User: The target is the DUF4369 domain-containing protein from Phnomibacter ginsenosidimutans.

Target sequence: MKYILIIGLLLSCSKPTLTASDELLITSDKCFVKYSIYRIVEHPTDSLRFQASGIIDCNYSKEARHRIPVGKYLLVGETDGEIVNLSFEKHQSRFSLSI

Starting nanobody, numbered sequentially along its chain: DVQLQESGGGSVQAGGSLTLSCTASGLTLGININGWYRQAPGKERELIATISPDGIATYKDSVQGRFIITRDNTGDNTKSTVTLQMNRLKPEDTAVYYCNTFVLGLGRFTWGQGTRVTVSS

Modelled complex:
């Protein structure tokens, strides 16, 4: 009886709800950053789907935060007049990326 | 195995126009991001125009207002043509022009072999 309850509790604890803070933190050393983030979707056919966009203006912040789930992504945008394209895999509930 | 082919390069007088095209082979194409790069003699390759999956174009300041990137997105994963309309060309636009695309199955960009553009003063 007690071992069954302990096993049940361990299974509940071993599968905690992913936090609502499926967070992507974007940072940059650059002053003016603008970007869009697309999710890489592999089924039924390979495609890119818009997920989020952000702006960093170094006069106000060096950070931007987004709520996005784990998955594979493509970030596209510009940093101080240079175009940036970056693919990444967000493999944790909280993830941070410097551009 | 993925191959991009640029075409439409050539010689033109300053103030003239050219249209470059980029076609892909050897991959299944979907809605994607595409770009144009150029490399002038003695210079590093620079990204000058992109078109996002949503069809939003972004340009480097040096070509903004003169160059137009477009994509024929007819909904067939096997058909994608990206063009670069280059207007009011300057001698400084002389370069080899490359297109690129994101290869979804590999998670990286791939490049064409380039097409040469020469602008005479």
């Amino acid at each position: 009886m007690k071992y069954i309850l302990i096993i049940g509790l361990l299974l509940s604890c071993s599968k905690p709800t992913l936090t609502a803070s499926d967070e992507l933190l974007i940072t940059s050393d650059k002053c003016f950053v603008k970007y869009s983030i697309y999710r890489i979707v592999e089924h039924p056919t390979d495609s890119l789907r818009f997920q989020a966009s952000g702006i960093i203006d170094c006069n106000y912040s060096k950070e931007a935060r987004h709520r996005i789930p784990v998955g594979k992504y493509l970030l596209v945008g510009e940093t101080d007049g240079e175009i940036v394209n970056l693919s990444f895999e967000k493999h944790q509930s909280r993830f941070s990326l410097s551009i | 195995d993925v191959q991009l082919q640029e075409s439409g390069g050539g010689s033109v007088q300053a103030g003239g126009s050219l249209t470059l095209s980029c076609t892909a082979s050897g991959l299944t194409l979907g809605i994607n991001i595409n770009g144009w790069y150029r490399q002038a003699p003695g210079k590093e390759r620079e990204l000058i125009a992109t078109i996002s999956p949503d069809g939003i174009a972004t340009y480097k300041d040096s070509v903004q207002g003169r160059f137009i990137i477009t994509r024929d997105n007819t909904g067939d994963n096997t058909k994608s043509t990206v063009t670069l309309q280059m207007n009011r060309l300057k001698p400084e636009d002389t370069a080899v022009y490359y297109c690129n695309t994101f290869v979804l199955g590999l998670g990286r960009f791939t490049w064409g072999q380039g097409t040469r553009v020469t602008v005479s003063s």

Every structure and binding outcome here is computed rather than measured.

What are the binder mutations P to V at position 53, D to N at position 54 and G to F at position 107 likely to do to binding?

Advisor: Likely diminish it. Neither the starting design, our baseline, nor this CDR2 and CDR3 mutant docks convincingly, so contacts cannot explain the drop.

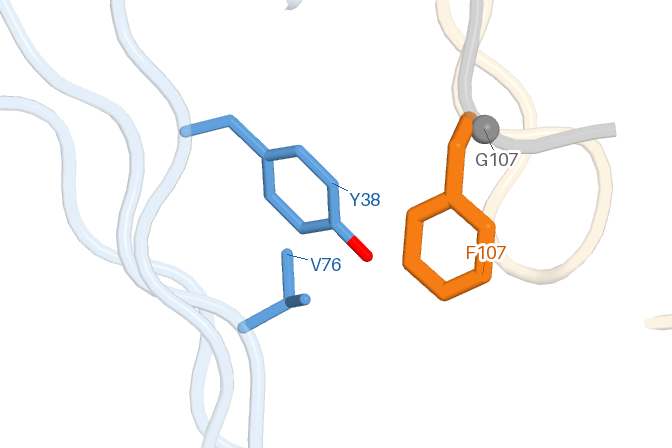
G to F at position 107 near target Y38 and V76, with the baseline overlaid on the mutant's pose (old side chain gray, new orange, target residues blue). Here and below, any dashes link polar atoms that lie close in one sampled model; only those that persist from model to model count as bonds in the text.

User: Does G to L at position 105 with F to N at position 109 raise, lower or preserve binding?

Advisor: It is predicted to lower it. These CDR3 mutations leave the binder's placement uncertain, and neither is kept.

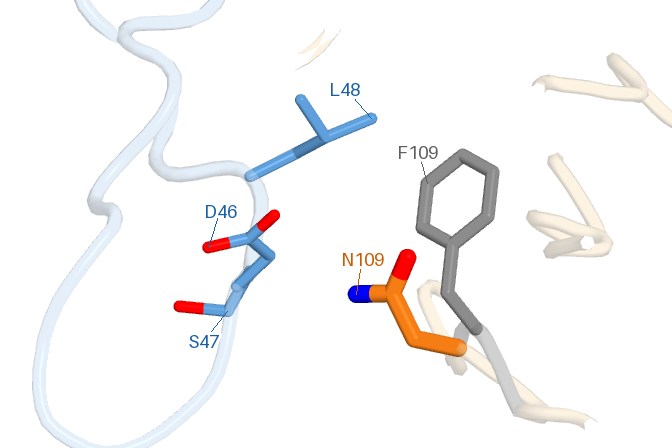
F to N at position 109 near target D46, S47 and L48, with the baseline overlaid.

User: If the baseline acquires I to L at position 31 and P to Q at position 53, which way does binding move?

Advisor: Downward, most likely. With CDR1 and CDR2 altered, there is still no dependable interface to interpret.

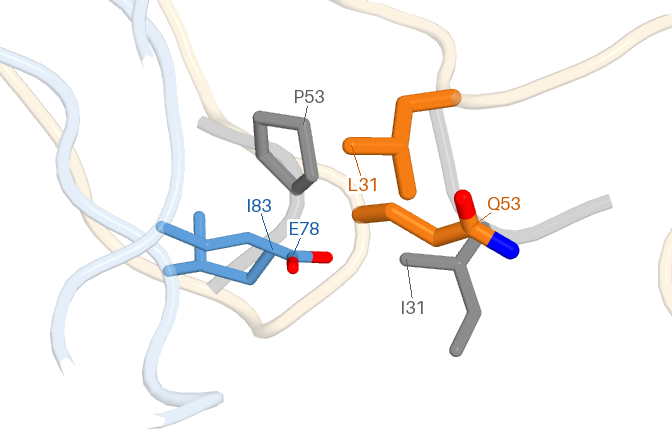
I to L at position 31 and P to Q at position 53 near target E78 and I83, with the baseline overlaid.

User: Is I to V at position 31 with F to N at position 102 likely to strengthen binding?

Advisor: No, it probably weakens it. CDR1 and CDR3 both lose hydrophobic bulk, but the docking is too uncertain to say whether that matters.

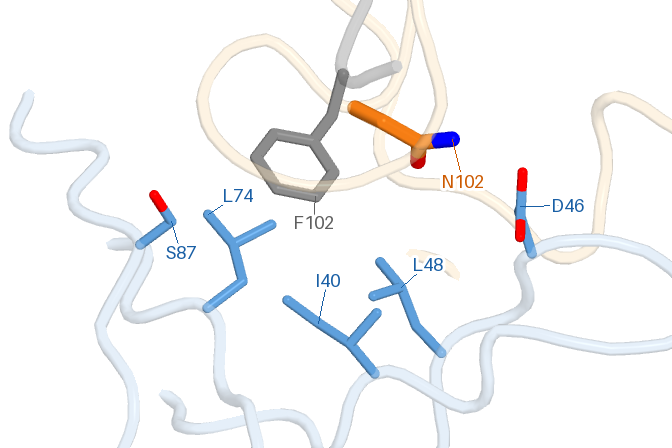
F to N at position 102 near target I40, D46, L48, L74 and S87.

User: Classify I to P at position 31 with L to R at position 104 as affinity-enhancing, affinity-reducing or neutral.

Advisor: Affinity-reducing, by prediction. Stiffening CDR1 while adding a positive charge to CDR3 produces no settled binding mode.

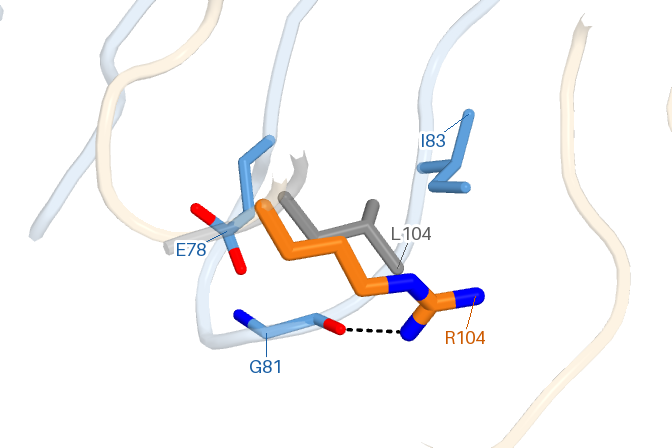
L to R at position 104 near target E78, G81 and I83, with the baseline overlaid.

User: What are D to I at position 54 and F to K at position 109 likely to do to binding?

Advisor: Likely reduce it. CDR2 loses an acid and CDR3 gains a base, with no trustworthy contacts to explain the result.

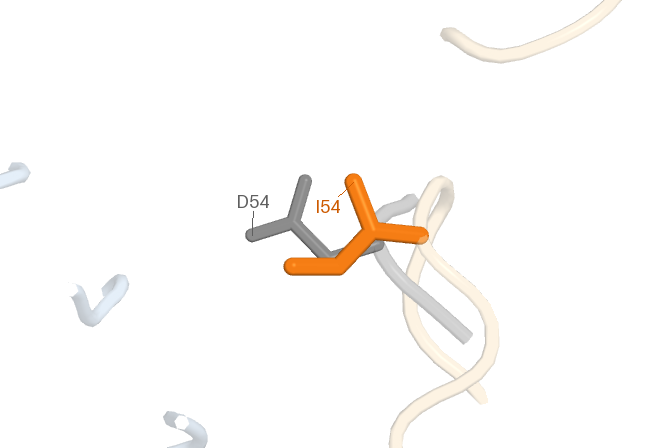
D to I at position 54, with the baseline overlaid and no target residue close enough to draw.

User: Indicate whether combining I to F at position 31, I to Y at position 33 and L to E at position 104 raises, lowers or preserves binding.

Advisor: It lowers predicted binding. Two aromatics in CDR1 and an acid in CDR3 leave the placement unresolved. The starting design remains the baseline.

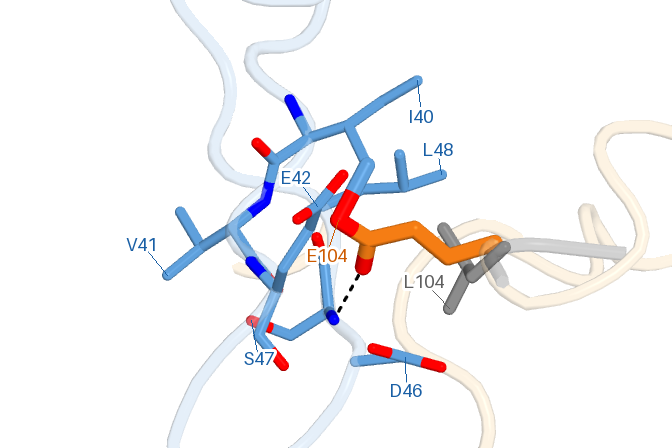
L to E at position 104 near target I40, E42, D46 and L48.

User: Suppose it acquires I to V at position 33, T to F at position 58 and G to S at position 105. Where does binding go?

Advisor: Sharply upward, most likely, and this mutant becomes the baseline. A credible interface now appears. In CDR1, V33 rests against target L74 and N85, while F58 in CDR2 lies along the target strand at V76, G77 and E78. S105 in CDR3 only grazes target D46. A flat ring plausibly suits the space over a glycine, though no single mutation can be credited.

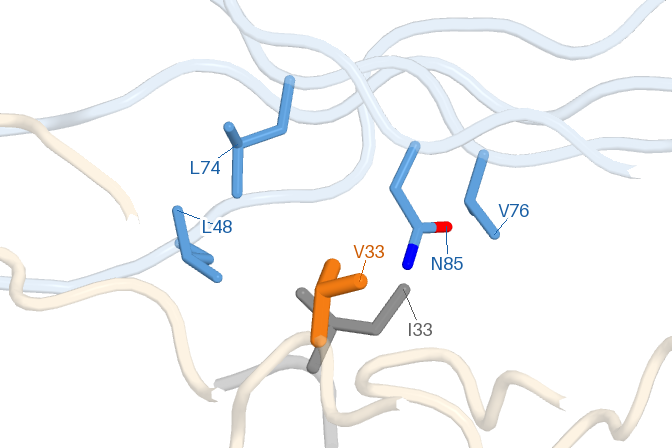
I to V at position 33 near target L48, L74, V76 and N85.

User: Is S to T at position 52 with L to P at position 104 likely to strengthen binding?

Advisor: Yes, likely, and both carry forward. In CDR2, S52 simply touches target Y38, whereas T52 also hydrogen-bonds to it and reaches V76, perhaps helped by its extra methyl. In CDR3, P104 keeps leucine's contacts with target D46 and S47 but gives up L48, which binder F102 picks up. The binder's G107 backbone gains a hydrogen bond to target S87, while its T50 loses one to target N85.

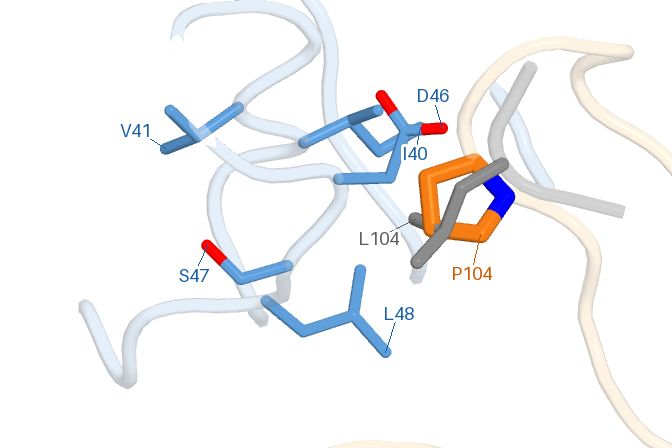
L to P at position 104 near target I40, D46, S47 and L48.

User: How would you classify the affinity effect of V to I at position 33 with P to T at position 104?

Advisor: Strongly affinity-reducing in the predictions, so the baseline stands. Binder I33 adds target Y38 to valine's partners L48, L74 and V76. Binder T104 trades target S47 for I40 and L48 and hydrogen-bonds to D46, while binder G107 loses its bond to target S87. These contacts hardly explain so large a fall; crowding at 33 or a looser CDR3 are possibilities.

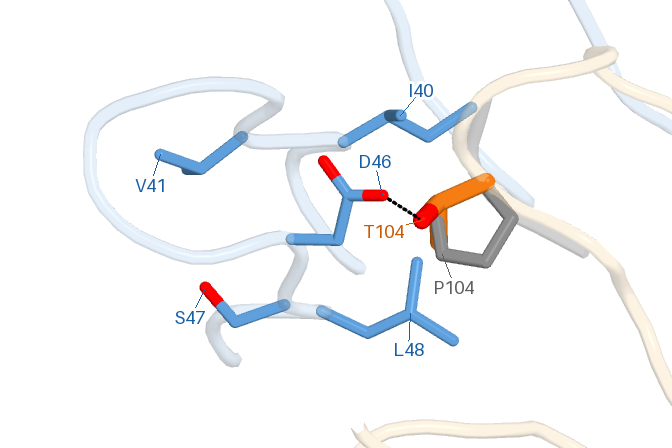
P to T at position 104 near target I40, D46, S47 and L48.

User: What are N to L at position 32 and F to N at position 109 likely to do to binding?

Advisor: Likely enhance it, making this the baseline. Where binder N32 only brushes target L48, L32 lies against D46, S47 and L48. Binder N109 largely gives up phenylalanine's contacts with target L74 and N85. New backbone hydrogen bonds join binder I31 to target L48 and binder S105 to target D46, although binder G107 loses its bond to target S87. A closer fit along target D46 to L48 may outweigh the losses.

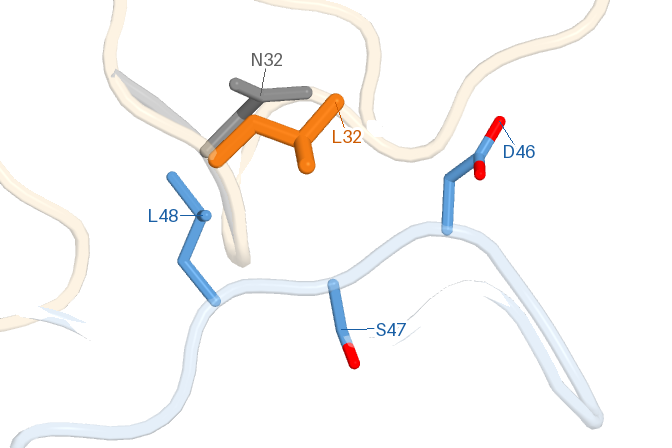
N to L at position 32 near target D46, S47 and L48.

User: Does T to M at position 52 with P to W at position 53 raise, lower or preserve binding?

Advisor: It is expected to lower it greatly, and both are dropped. In the baseline, binder T52 hydrogen-bonds to target Y38, and binder P53 nestles against target Y38 and L48. The mutant no longer docks reliably, suggesting that this part of CDR2 cannot take so much bulk or spare the hydroxyl.

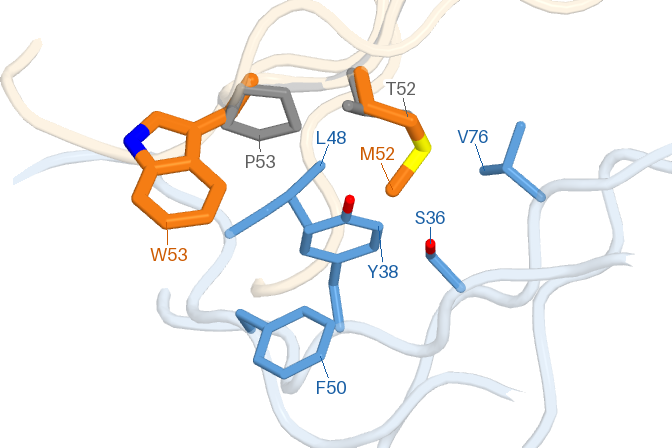
T to M at position 52 and P to W at position 53, laid onto the baseline's pose near target Y38, L48, F50 and V76.

User: If the baseline takes on L to T at position 32 and P to K at position 53, which way does binding move?

Advisor: Steeply downward, most likely. Binder L32 and P53 both touch target L48 in the baseline, whereas the mutant has no convincing placement. Polar and charged replacements may suit that hydrophobic neighbor poorly.

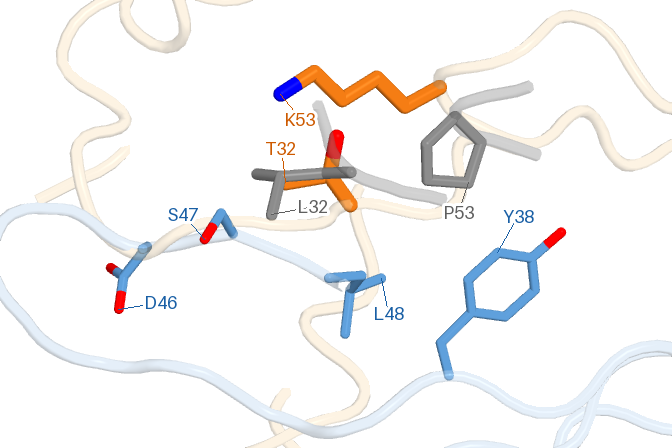
L to T at position 32 and P to K at position 53, laid onto the baseline's pose near target Y38, D46, S47 and L48.

User: Is V to A at position 33 with F to N at position 58 likely to strengthen binding?

Advisor: No, it probably weakens it. Binder A33 loses target V76 and scarcely reaches L48 and L74. Binder N58 keeps target G77 and E78 but loses K34 and V76. Both leave hydrophobic surface less covered, which contacts gained elsewhere apparently fail to offset.

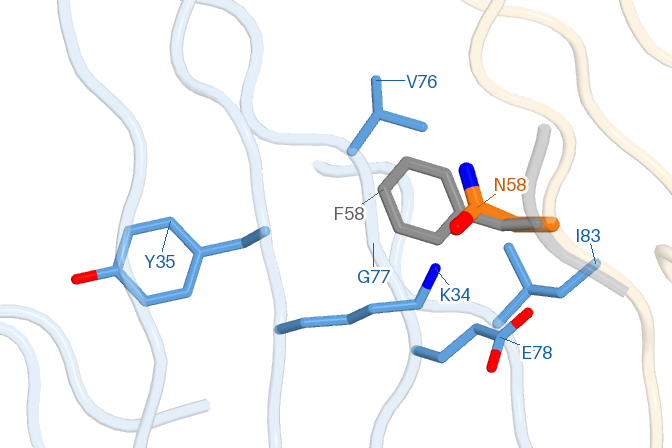
F to N at position 58 near target K34, V76, G77 and E78.

User: Classify L to I at position 27 with T to I at position 50 by its effect on affinity.

Advisor: About neutral, as modelled, so the baseline stays. Either residue at CDR1 position 27 merely skims target D46. In CDR2, I50 retains threonine's contacts with target V76 and I83 and adds N85, while binder L32 slips off target D46. The extra hydrophobic bulk brings no evident benefit.

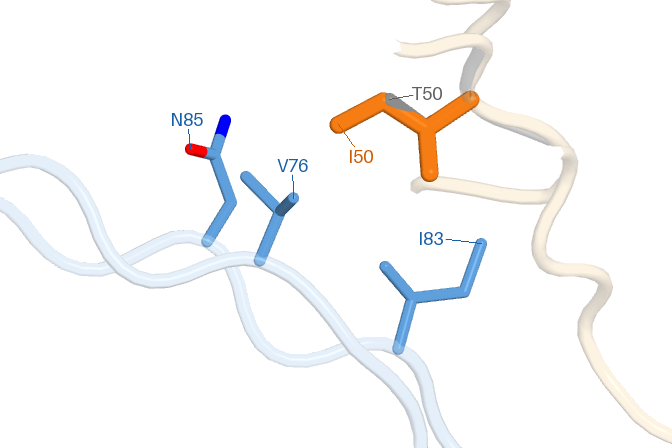
T to I at position 50 near target V76, I83 and N85.

User: What are I to L at position 31 and F to W at position 58 likely to do to binding?

Advisor: Likely diminish it. Binder L31 preserves the contact with target S47 and the backbone bond to L48. Binder W58 adds target Y35 and I83 to phenylalanine's partners, but binder T50 loses target I83 and binder L32 loses target L48. The larger ring may gain its contacts at the expense of the fit elsewhere.

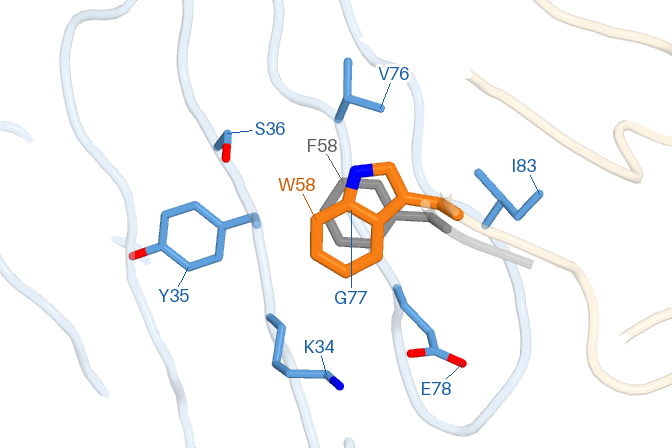
F to W at position 58 near target K34, Y35, V76, G77, E78 and I83.

User: Indicate whether I to P at position 31 with S to T at position 105 raises, lowers or preserves binding.

Advisor: It roughly preserves predicted binding, and neither is adopted. Binder P31 still touches target S47 and bonds to the L48 backbone, presumably through its carbonyl, since proline lacks an amide hydrogen. Binder T105, also bearing a hydroxyl, keeps serine's hydrogen bonds to target D46 and adds a contact with E42.

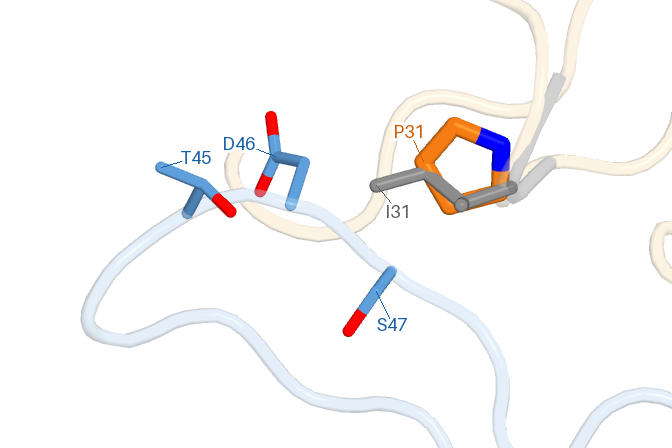
I to P at position 31 near target T45, D46 and S47.

User: Suppose the baseline acquires I to Y at position 31 and N to V at position 34. Which way does binding move?

Advisor: Upward, most likely, and both are kept. Binder Y31 retains the contact with target S47 and the backbone bond to L48, and extends to T45, although binder L32 and P53 lose some packing. Binder position 34 makes no lasting target contact before or after. Tyrosine's reach may help, but valine could also contribute by supporting CDR1's shape.

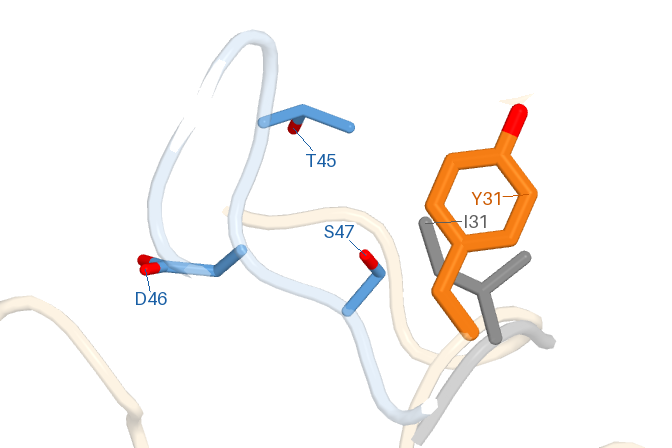
I to Y at position 31 near target T45, D46 and S47.

User: Is Y to F at position 59 with P to K at position 104 likely to strengthen binding?

Advisor: No, it probably weakens it. In CDR2, Y59 only skirts the target, while F59 gains a backbone hydrogen bond to target E78. However, binder P104 fits against target I40, E42 and D46, whereas K104 just grazes D46, and binder F102 loses target I40. Despite the nearby acids, compact packing seems more useful here than positive charge.

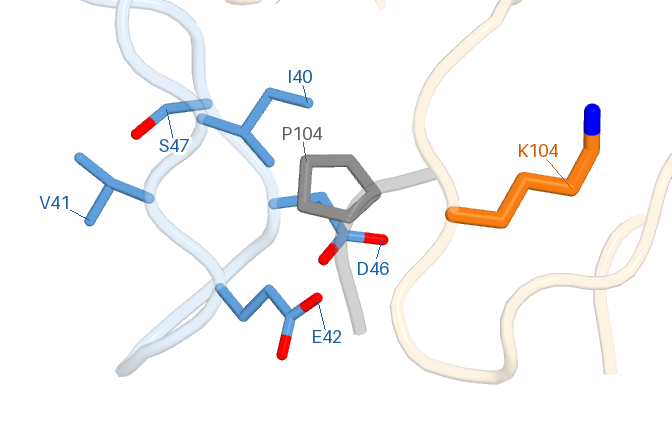
P to K at position 104 near target I40, E42 and D46.

User: Which design comes out best overall?

Advisor: The baseline carrying Y31, L32, V33, V34, T52, F58, P104, S105 and N109, which has a confidently modelled interface and is predicted to bind far better than the start.

Its sequence: DVQLQESGGGSVQAGGSLTLSCTASGLTLGYLVVGWYRQAPGKERELIATITPDGIAFYKDSVQGRFIITRDNTGDNTKSTVTLQMNRLKPEDTAVYYCNTFVPSLGRNTWGQGTRVTVSS

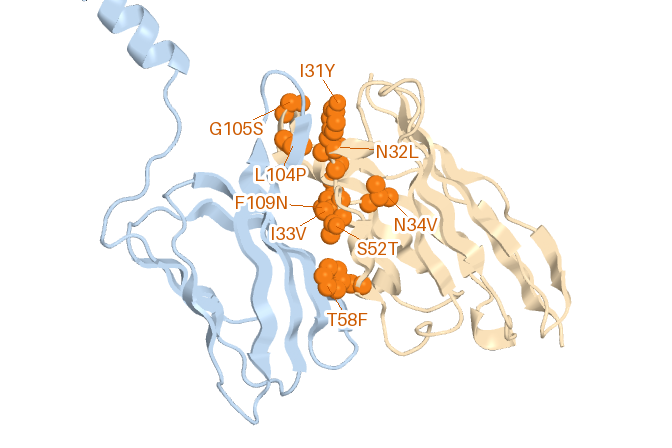
The whole final complex, with the target pale blue, the binder pale orange and side chains that differ from the start as orange spheres.

User: What does this target want from a binder?

Advisor: The predictions favor closely sized hydrophobic groups over its strands: valine at binder position 33 against target L48, L74 and V76, and phenylalanine at 58 across target V76 to E78. Around target Y38, they favor the binder's compact T52, P53 and D54, with the threonine and aspartate supplying hydrogen bonds.

Along target I40 to L48, they favor binder Y31 with its backbone bond, leucine at 32, proline at 104 beside F102, and a small hydroxyl side chain at 105 for target D46. The framework also takes part: binder K60 forms a salt bridge with target E82, and binder D61 pairs backbones with target G81.

They disfavor bulky or charged replacements at binder positions 52 and 53, resizing 33 or 58, and replacing P104. Because the mutations come in groups, these preferences for individual positions remain inferences.